The target was a NUDIX hydrolase from a Dehalococcoidia bacterium.

Target sequence: MSETQPGRGRSRVTVLALDRWGSVLVGGEGPPSAILREGESADAGALRVFEETTGELLEELHLFRDGEANHHVYYCDPDLDLDDLDPPAGTSLRYVAPVEIDAIGLADEARTLLTRFVVSSAYRAMFH

Starting nanobody, numbered sequentially along the chain: EVKLVESGGGLVQPGGSLRLSCAASGFTFSIASMAWYRQTPGKQRDLVADIEGDGRTDYGDSVKGRFTISRDNTKNTVYLQMNSLKPEDTAVYYCTAVYLNRGSRSGIEESWGQGTQVTVSS

The two are predicted to dock like this:
Amino acid sequence: MSETQPGRGRSRVTVLALDRWGSVLVGGEGPPSAILREGESADAGALRVFEETTGELLEELHLFRDGEANHHVYYCDPDLDLDDLDPPAGTSLRYVAPVEIDAIGLADEARTLLTRFVVSSAYRAMFH
Amino acid sequence: EVKLVESGGGLVQPGGSLRLSCAASGFTFSIASMAWYRQTPGKQRDLVADIEGDGRTDYGDSVKGRFTISRDNTKNTVYLQMNSLKPEDTAVYYCTAVYLNRGSRSGIEESWGQGTQVTVSS
């Protein structure tokens, strides 16, 4: 009987969700993120983690990064009002403006990702 | 203060090659978005190529397959290798950077170099 280590080498998905002012939705340590389930596509995982984090269903996703280092990163601009969200108990959500990224105590990986995103052409195209 | 200094422009015959360089300082280069734009007199600036801090690239349709953007984070320098040059590539080429600047209102700043002339002519 052989056993495989569960979860080892599975990919991660992250969703960078914007409001209309270009701030990025963040939970406790960073944007919505999760490990993909067995057999789950990256886009299905992105939709799942966003719903688990916010209680909202996304209609649209855009690819920012496609699985480099086992990490798939999507972005979207649902412009959610935090007062209208129904997140799971114990979840704390906020919007982080680009000027705040270095000041709010994000984990290094999340801070780097947010910085790369907000200076990217993908981000710029959303506001031009 | 931010500086972007382009070099490597000049006169070249059709079918020739040039390599542009842009030396950057005054911001955290390794995570900044870098790009090359070009402009001919009386026309708008066109994106030639961009390169993200993690190395992802994109190109304008007219230069795909002929031009290659690259970056060297140890030298804070971005390059544009231009092959198979055509008279239509004649323009002033500008290096640009998009980076975080806590001193700006939005936190994001875009800077432009002074430009370097590329002329493709027989």

Nothing was measured in a laboratory: all structures and outcomes are computed predictions.

## Candidate 1: Gly107→Asp and Ile108→Leu

Together, Gly107→Asp and Ile108→Leu in the binder's CDR3 loop were predicted to compromise affinity severely. Ile108 had rested against the target's Pro98, Val118 and Tyr123; leucine kept only Val118 of these and added Val119. Position 107 only grazed target Val99 either way. Binder Ser106 gained contacts with target Val99 and Asp102, but binder Arg102 approached the like-charged target Arg111. Poorer hydrophobic fit may have contributed, although neither swap could be blamed alone. Both were dropped.

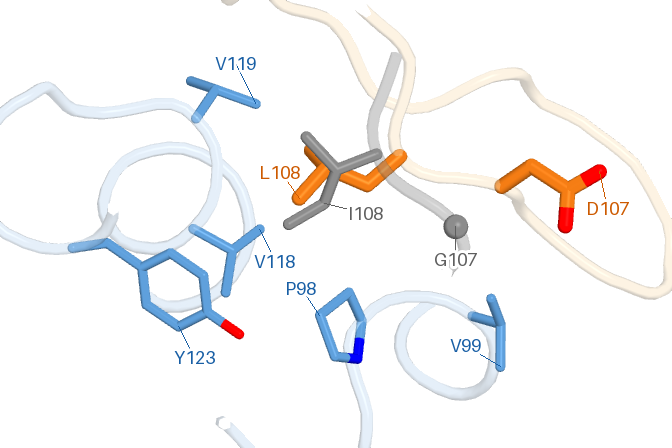
Gly107→Asp and Ile108→Leu, with old side chains in gray, new ones in orange, and target Pro98, Val99, Val118, Val119 and Tyr123 in blue. Each close-up shows one of several predicted models, with close polar atoms joined by dashes; the text goes by what most predictions agree on, which may be fewer bonds.

## Candidate 2: Leu100→Lys

With Leu100→Lys in CDR3, predicted binding moved sharply downward. Leucine had lain against Thr115 and Val119 on a target helix, whereas lysine could not be placed reliably. A charged group was probably ill suited to this largely nonpolar contact, and leucine stayed.

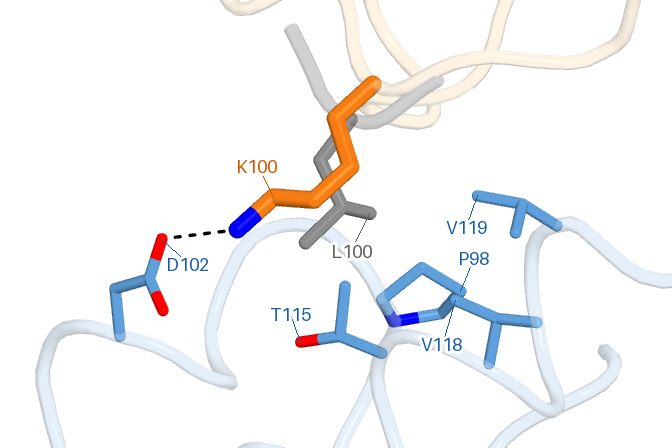
Leu100→Lys with target Pro98, Asp102, Thr115, Val118 and Val119.

## Candidate 3: Ile108→Met

The Ile108→Met variant was expected to bind far worse than the starting design. Methionine met the same target residues as isoleucine, namely Pro98, Val118 and Tyr123, so the contacts did not explain the loss. The patch may prefer isoleucine's rigid, β-branched shape to a flexible chain. Isoleucine was retained.

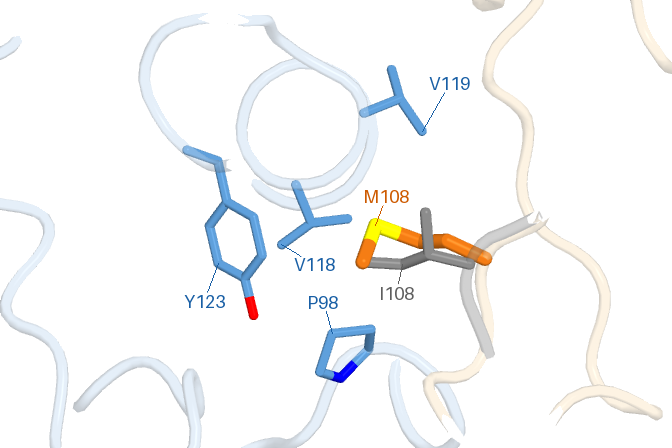
Ile108→Met with target Pro98, Val118, Val119 and Tyr123.

## Candidate 4: Ile31→Leu

Once the binder acquired Ile31→Leu in CDR1, the modelled complex was more stable. Isoleucine had touched only target Thr115, while leucine also reached Thr112 and Arg116 on the same helix. Arg116 gained a hydrogen bond to the backbone of binder Ser30 and lost its contact with binder Asp54. Moving the branch one carbon outward apparently let the side chain cover more of the helix. This became the best design so far.

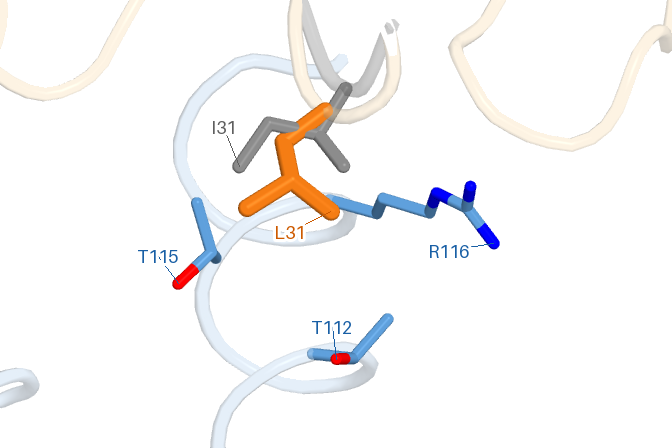
Ile31→Leu beside target Thr112, Thr115 and Arg116.

## Candidate 5: Arg56→Thr

After Arg56→Thr in CDR2, the computed interface was about as stable as before. In the best design so far, arginine formed a hydrogen bond to the backbone of target Phe64; threonine found no lasting partner. That bond seemed to be worth little, and the swap was not kept.

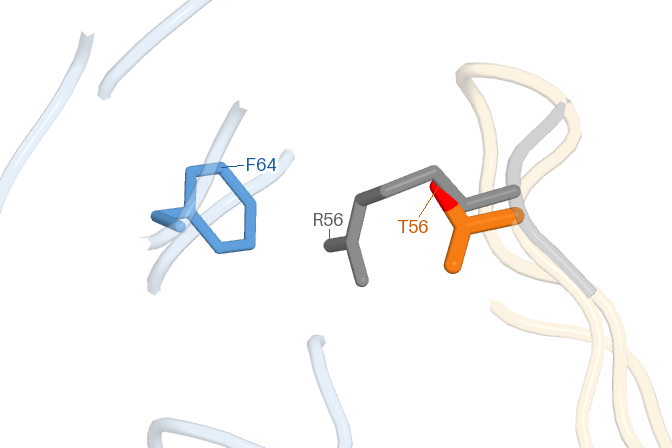
Arg56→Thr with target Phe64.

## Candidate 6: Ala32→Ser

Ala32→Ser in CDR1 preserved predicted binding. Both residues merely brushed target Val119, so the added hydroxyl presumably had little to gain or disturb. Alanine remained.

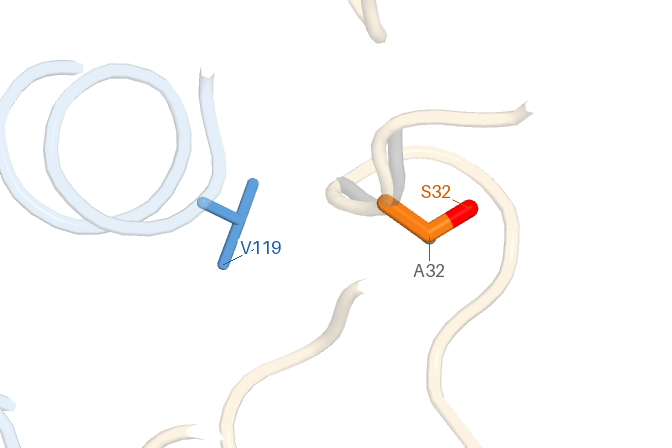
Ala32→Ser beside target Val119.

## Candidate 7: Leu100→Tyr

The Leu100→Tyr swap weakened predicted affinity. In the best design so far, leucine sat against target Pro98, Ile101 and Thr115. Tyrosine lay against Ile101, Asp102 and Thr115 and formed hydrogen bonds to the backbone of Pro98 and Val99, while binder Arg102 gained a salt bridge with target Asp102. Polar groups must shed water to pair, and these bonds may not have repaid that cost or the ring's bulk. Leucine was kept.

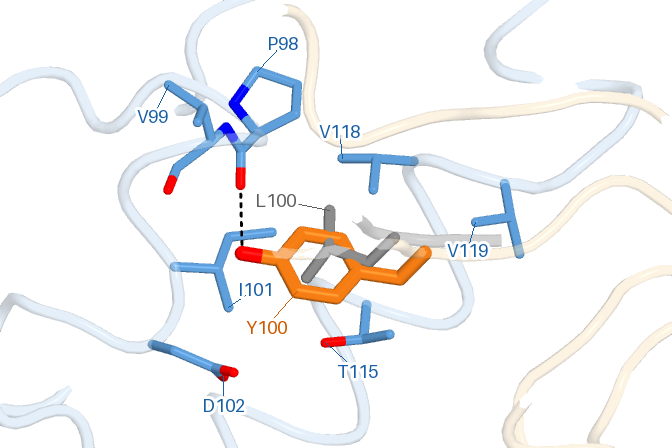
Leu100→Tyr among target Pro98, Val99, Ile101, Asp102 and Thr115.

## Candidate 8: Leu31→Asn and Glu110→Gln

With Leu31→Asn in CDR1 and Glu110→Gln in CDR3, predicted binding stayed about level. Asparagine gave up target Thr112 but held Thr115 and Arg116, adding a hydrogen bond to the latter. Binder position 110 made no persistent target contact in either form. The new bond may have offset the lost packing, though the swaps were not separated. Neither was carried forward.

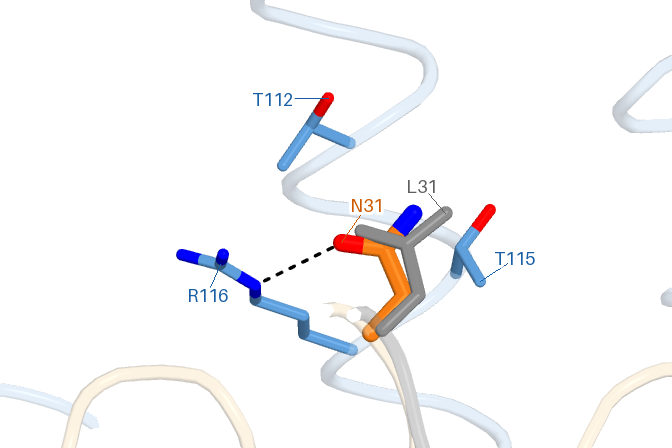
Leu31→Asn beside target Thr112, Thr115 and Arg116.

## Candidate 9: Glu52→Leu

The CDR2 variant Glu52→Leu was expected to bind about as well as the best design so far. Glutamate had touched target Ser120 and formed hydrogen bonds to the backbone and side chain of Ser121. Leucine kept Ser120 and exchanged those bonds for nonpolar contact with target Phe64, apparently an even trade. The swap was not adopted.

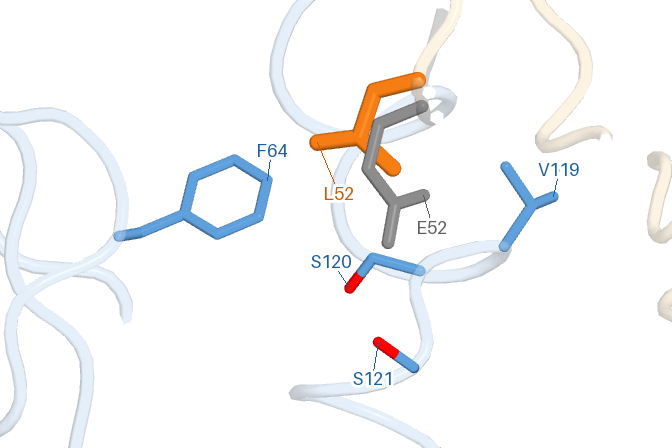
Glu52→Leu with target Phe64, Val119, Ser120 and Ser121.

## Candidate 10: Asp54→Leu

When the binder took on Asp54→Leu in CDR2, the complex was predicted to be more stable. Aspartate had sat near another negative charge, target Glu68. Leucine instead settled against target Asp66, Gly67 and Arg116, and the binder's backbone at positions 53, 54 and 55 formed hydrogen bonds to Asp66. Binder Glu52 also reached Asp66, although binder Ser30 lost its bond to Arg116.

Relief of repulsion and better packing probably let the two loops close together, so that a nonpolar swap produced new polar bonds. This became the best design so far, carrying Leu31 and Leu54.

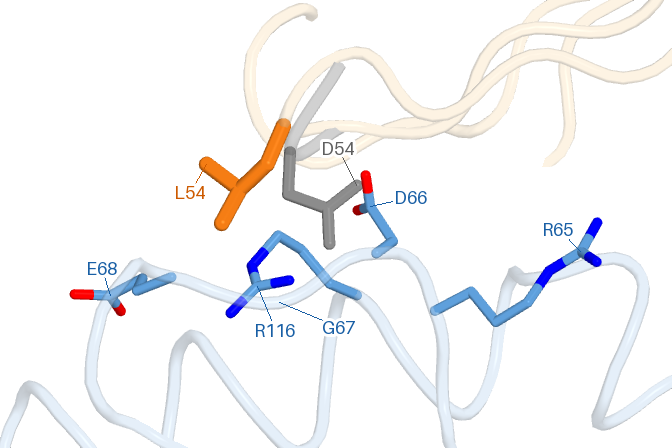
Asp54→Leu with target Arg65, Asp66, Gly67, Glu68 and Arg116.

## Candidate 11: Leu54→Thr

After Leu54→Thr, the modelled interface was less stable. Threonine only skimmed target Arg116, and the backbone bonds from binder positions 53 to 55 to target Asp66 vanished. A new bond from binder Ser33 to the backbone of target Val119 evidently did not compensate. Since threonine is also uncharged, leucine's advantage seemed to involve its size and packing as well as the removal of a charge. Leu54 stayed.

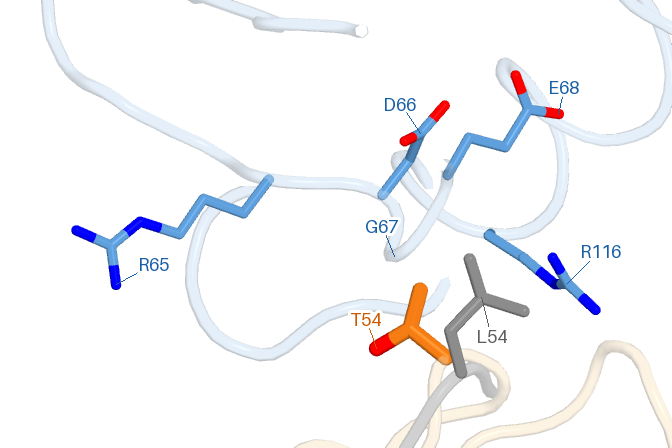
Leu54→Thr with target Arg65, Asp66, Gly67, Glu68 and Arg116.

## Candidate 12: Glu52→Leu and Arg56→Thr

Combining Glu52→Leu and Arg56→Thr enhanced predicted binding. Leu52 again traded the bonds to target Ser121 for contact with Phe64, while keeping Asp66 and Ser120, and binder Asp50 now bonded to Ser121. Arg56 had lain close to the like-charged target Arg65. Threonine removed that pairing, kept the other contacts with Arg65 and Asp66, and added hydrogen bonds to the Arg65 backbone and to Asp66. The backbone of binder Thr57 also bonded to Arg65.

Each swap had been neutral alone, before Leu54 was present. The gain may therefore have depended on their pairing, on the loop contacts that came with Leu54, or on both. The two swaps joined the best design so far.

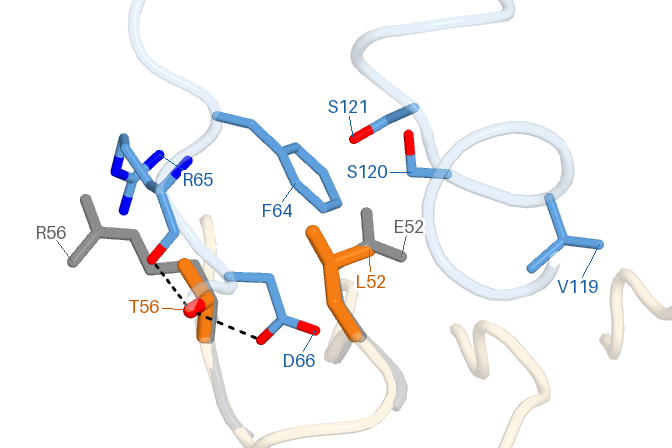
Glu52→Leu and Arg56→Thr with target Phe64, Arg65, Asp66, Ser120 and Ser121.

## Candidate 13: Leu31→Phe

The Leu31→Phe swap reduced computed affinity. Phenylalanine kept target Thr112 and Thr115 but lost Arg116, while binder Leu100 gained contact with target Val119. Leucine and asparagine had both reached Arg116, and the less favored isoleucine and phenylalanine had not, which suggested that this contact mattered more than bulk. Leu31 was retained.

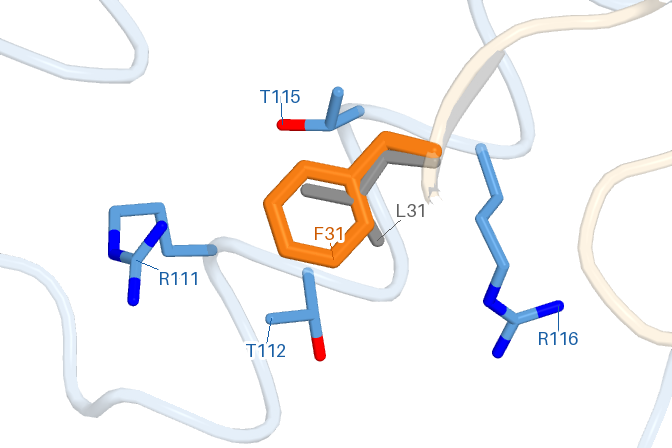
Leu31→Phe beside target Arg111, Thr112, Thr115 and Arg116.

## Candidate 14: Leu52→Glu and Thr56→Gly

With Leu52→Glu and Thr56→Gly, predicted binding went down. Glutamate recovered its bonds to target Ser121 but left Phe64. Glycine kept only a backbone bond to target Asp66, and binder Leu54 lost touch with target Gly67 and Glu68. The grip on the target loop appeared to loosen, though each swap's share was unknown. Both were discarded.

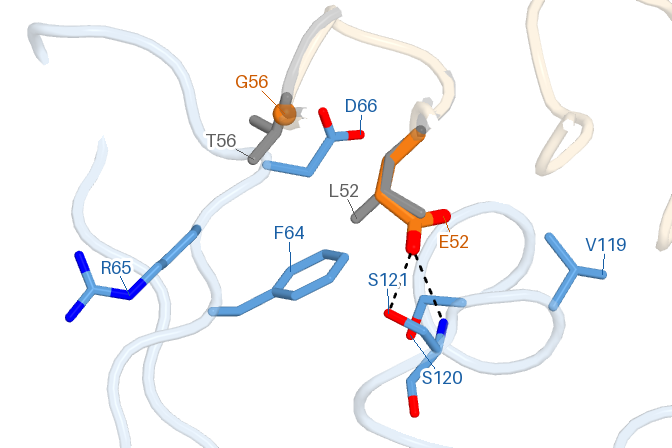
Leu52→Glu and Thr56→Gly with target Phe64, Arg65, Asp66, Ser120 and Ser121.

## Candidate 15: Leu52→Val

The Leu52→Val variant was expected to bind less well. Valine still touched target Asp66 but no longer Phe64 or Ser120, and the backbone bonds from binder positions 53 to 55 to Asp66 were lost. It was probably too short to span the site and support the loop. Leu52 stayed.

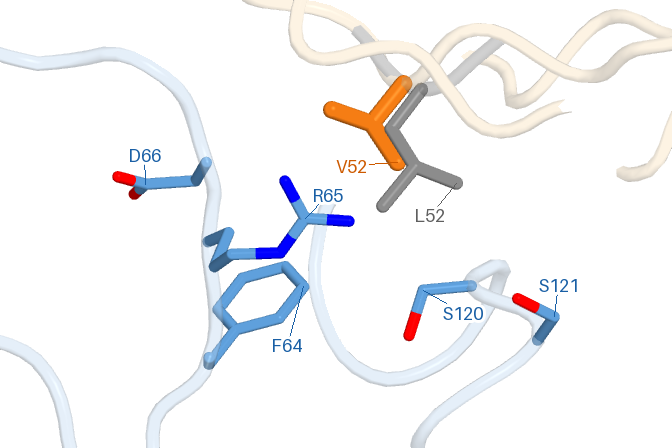
Leu52→Val with target Phe64, Arg65, Asp66, Ser120 and Ser121.

## What the predictions favored

The best design overall was candidate 12, which carried Ile31→Leu, Glu52→Leu, Asp54→Leu and Arg56→Thr. Its interface was modelled with confidence, and it was predicted to bind far better than the starting nanobody.

Final sequence: EVKLVESGGGLVQPGGSLRLSCAASGFTFSLASMAWYRQTPGKQRDLVADILGLGTTDYGDSVKGRFTISRDNTKNTVYLQMNSLKPEDTAVYYCTAVYLNRGSRSGIEESWGQGTQVTVSS

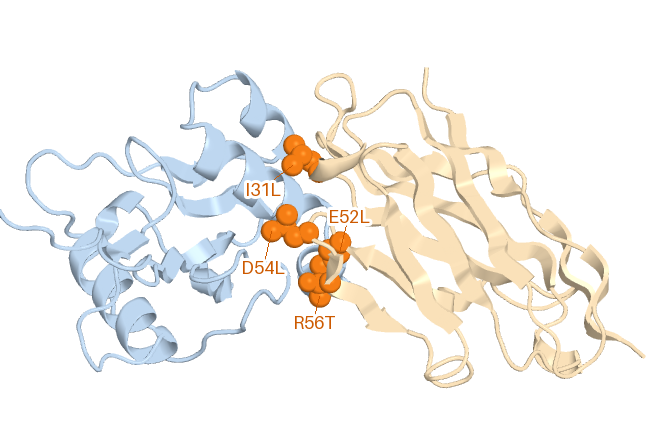
The whole final complex, with the target in pale blue, the binder in pale orange and the side chains that differ from the start as orange spheres.

Against the target's helices, the predictions favored aliphatic binder side chains of particular shapes: Leu31 reaching Thr112, Thr115 and Arg116; Leu100 against Pro98, Ile101 and Thr115; and Ile108 against Pro98, Val118 and Tyr123. Asparagine also appeared tolerable at position 31. Along the target loop from Phe64 to Glu68, they favored leucines at binder positions 52 and 54 together with a small hydrogen-bonding threonine at 56, an arrangement in which the CDR2 backbone bonded to target Asp66.

They argued against aspartate at binder position 54, near target Glu68, and against shortening the leucines to valine at 52 or threonine at 54. Also disfavored were phenylalanine at 31, lysine or tyrosine at 100, methionine at 108, and the pairs Asp107 with Leu108 and Glu52 with Gly56. Added hydrogen bonds did not by themselves ensure better predicted binding; the gains came where close packing accompanied them.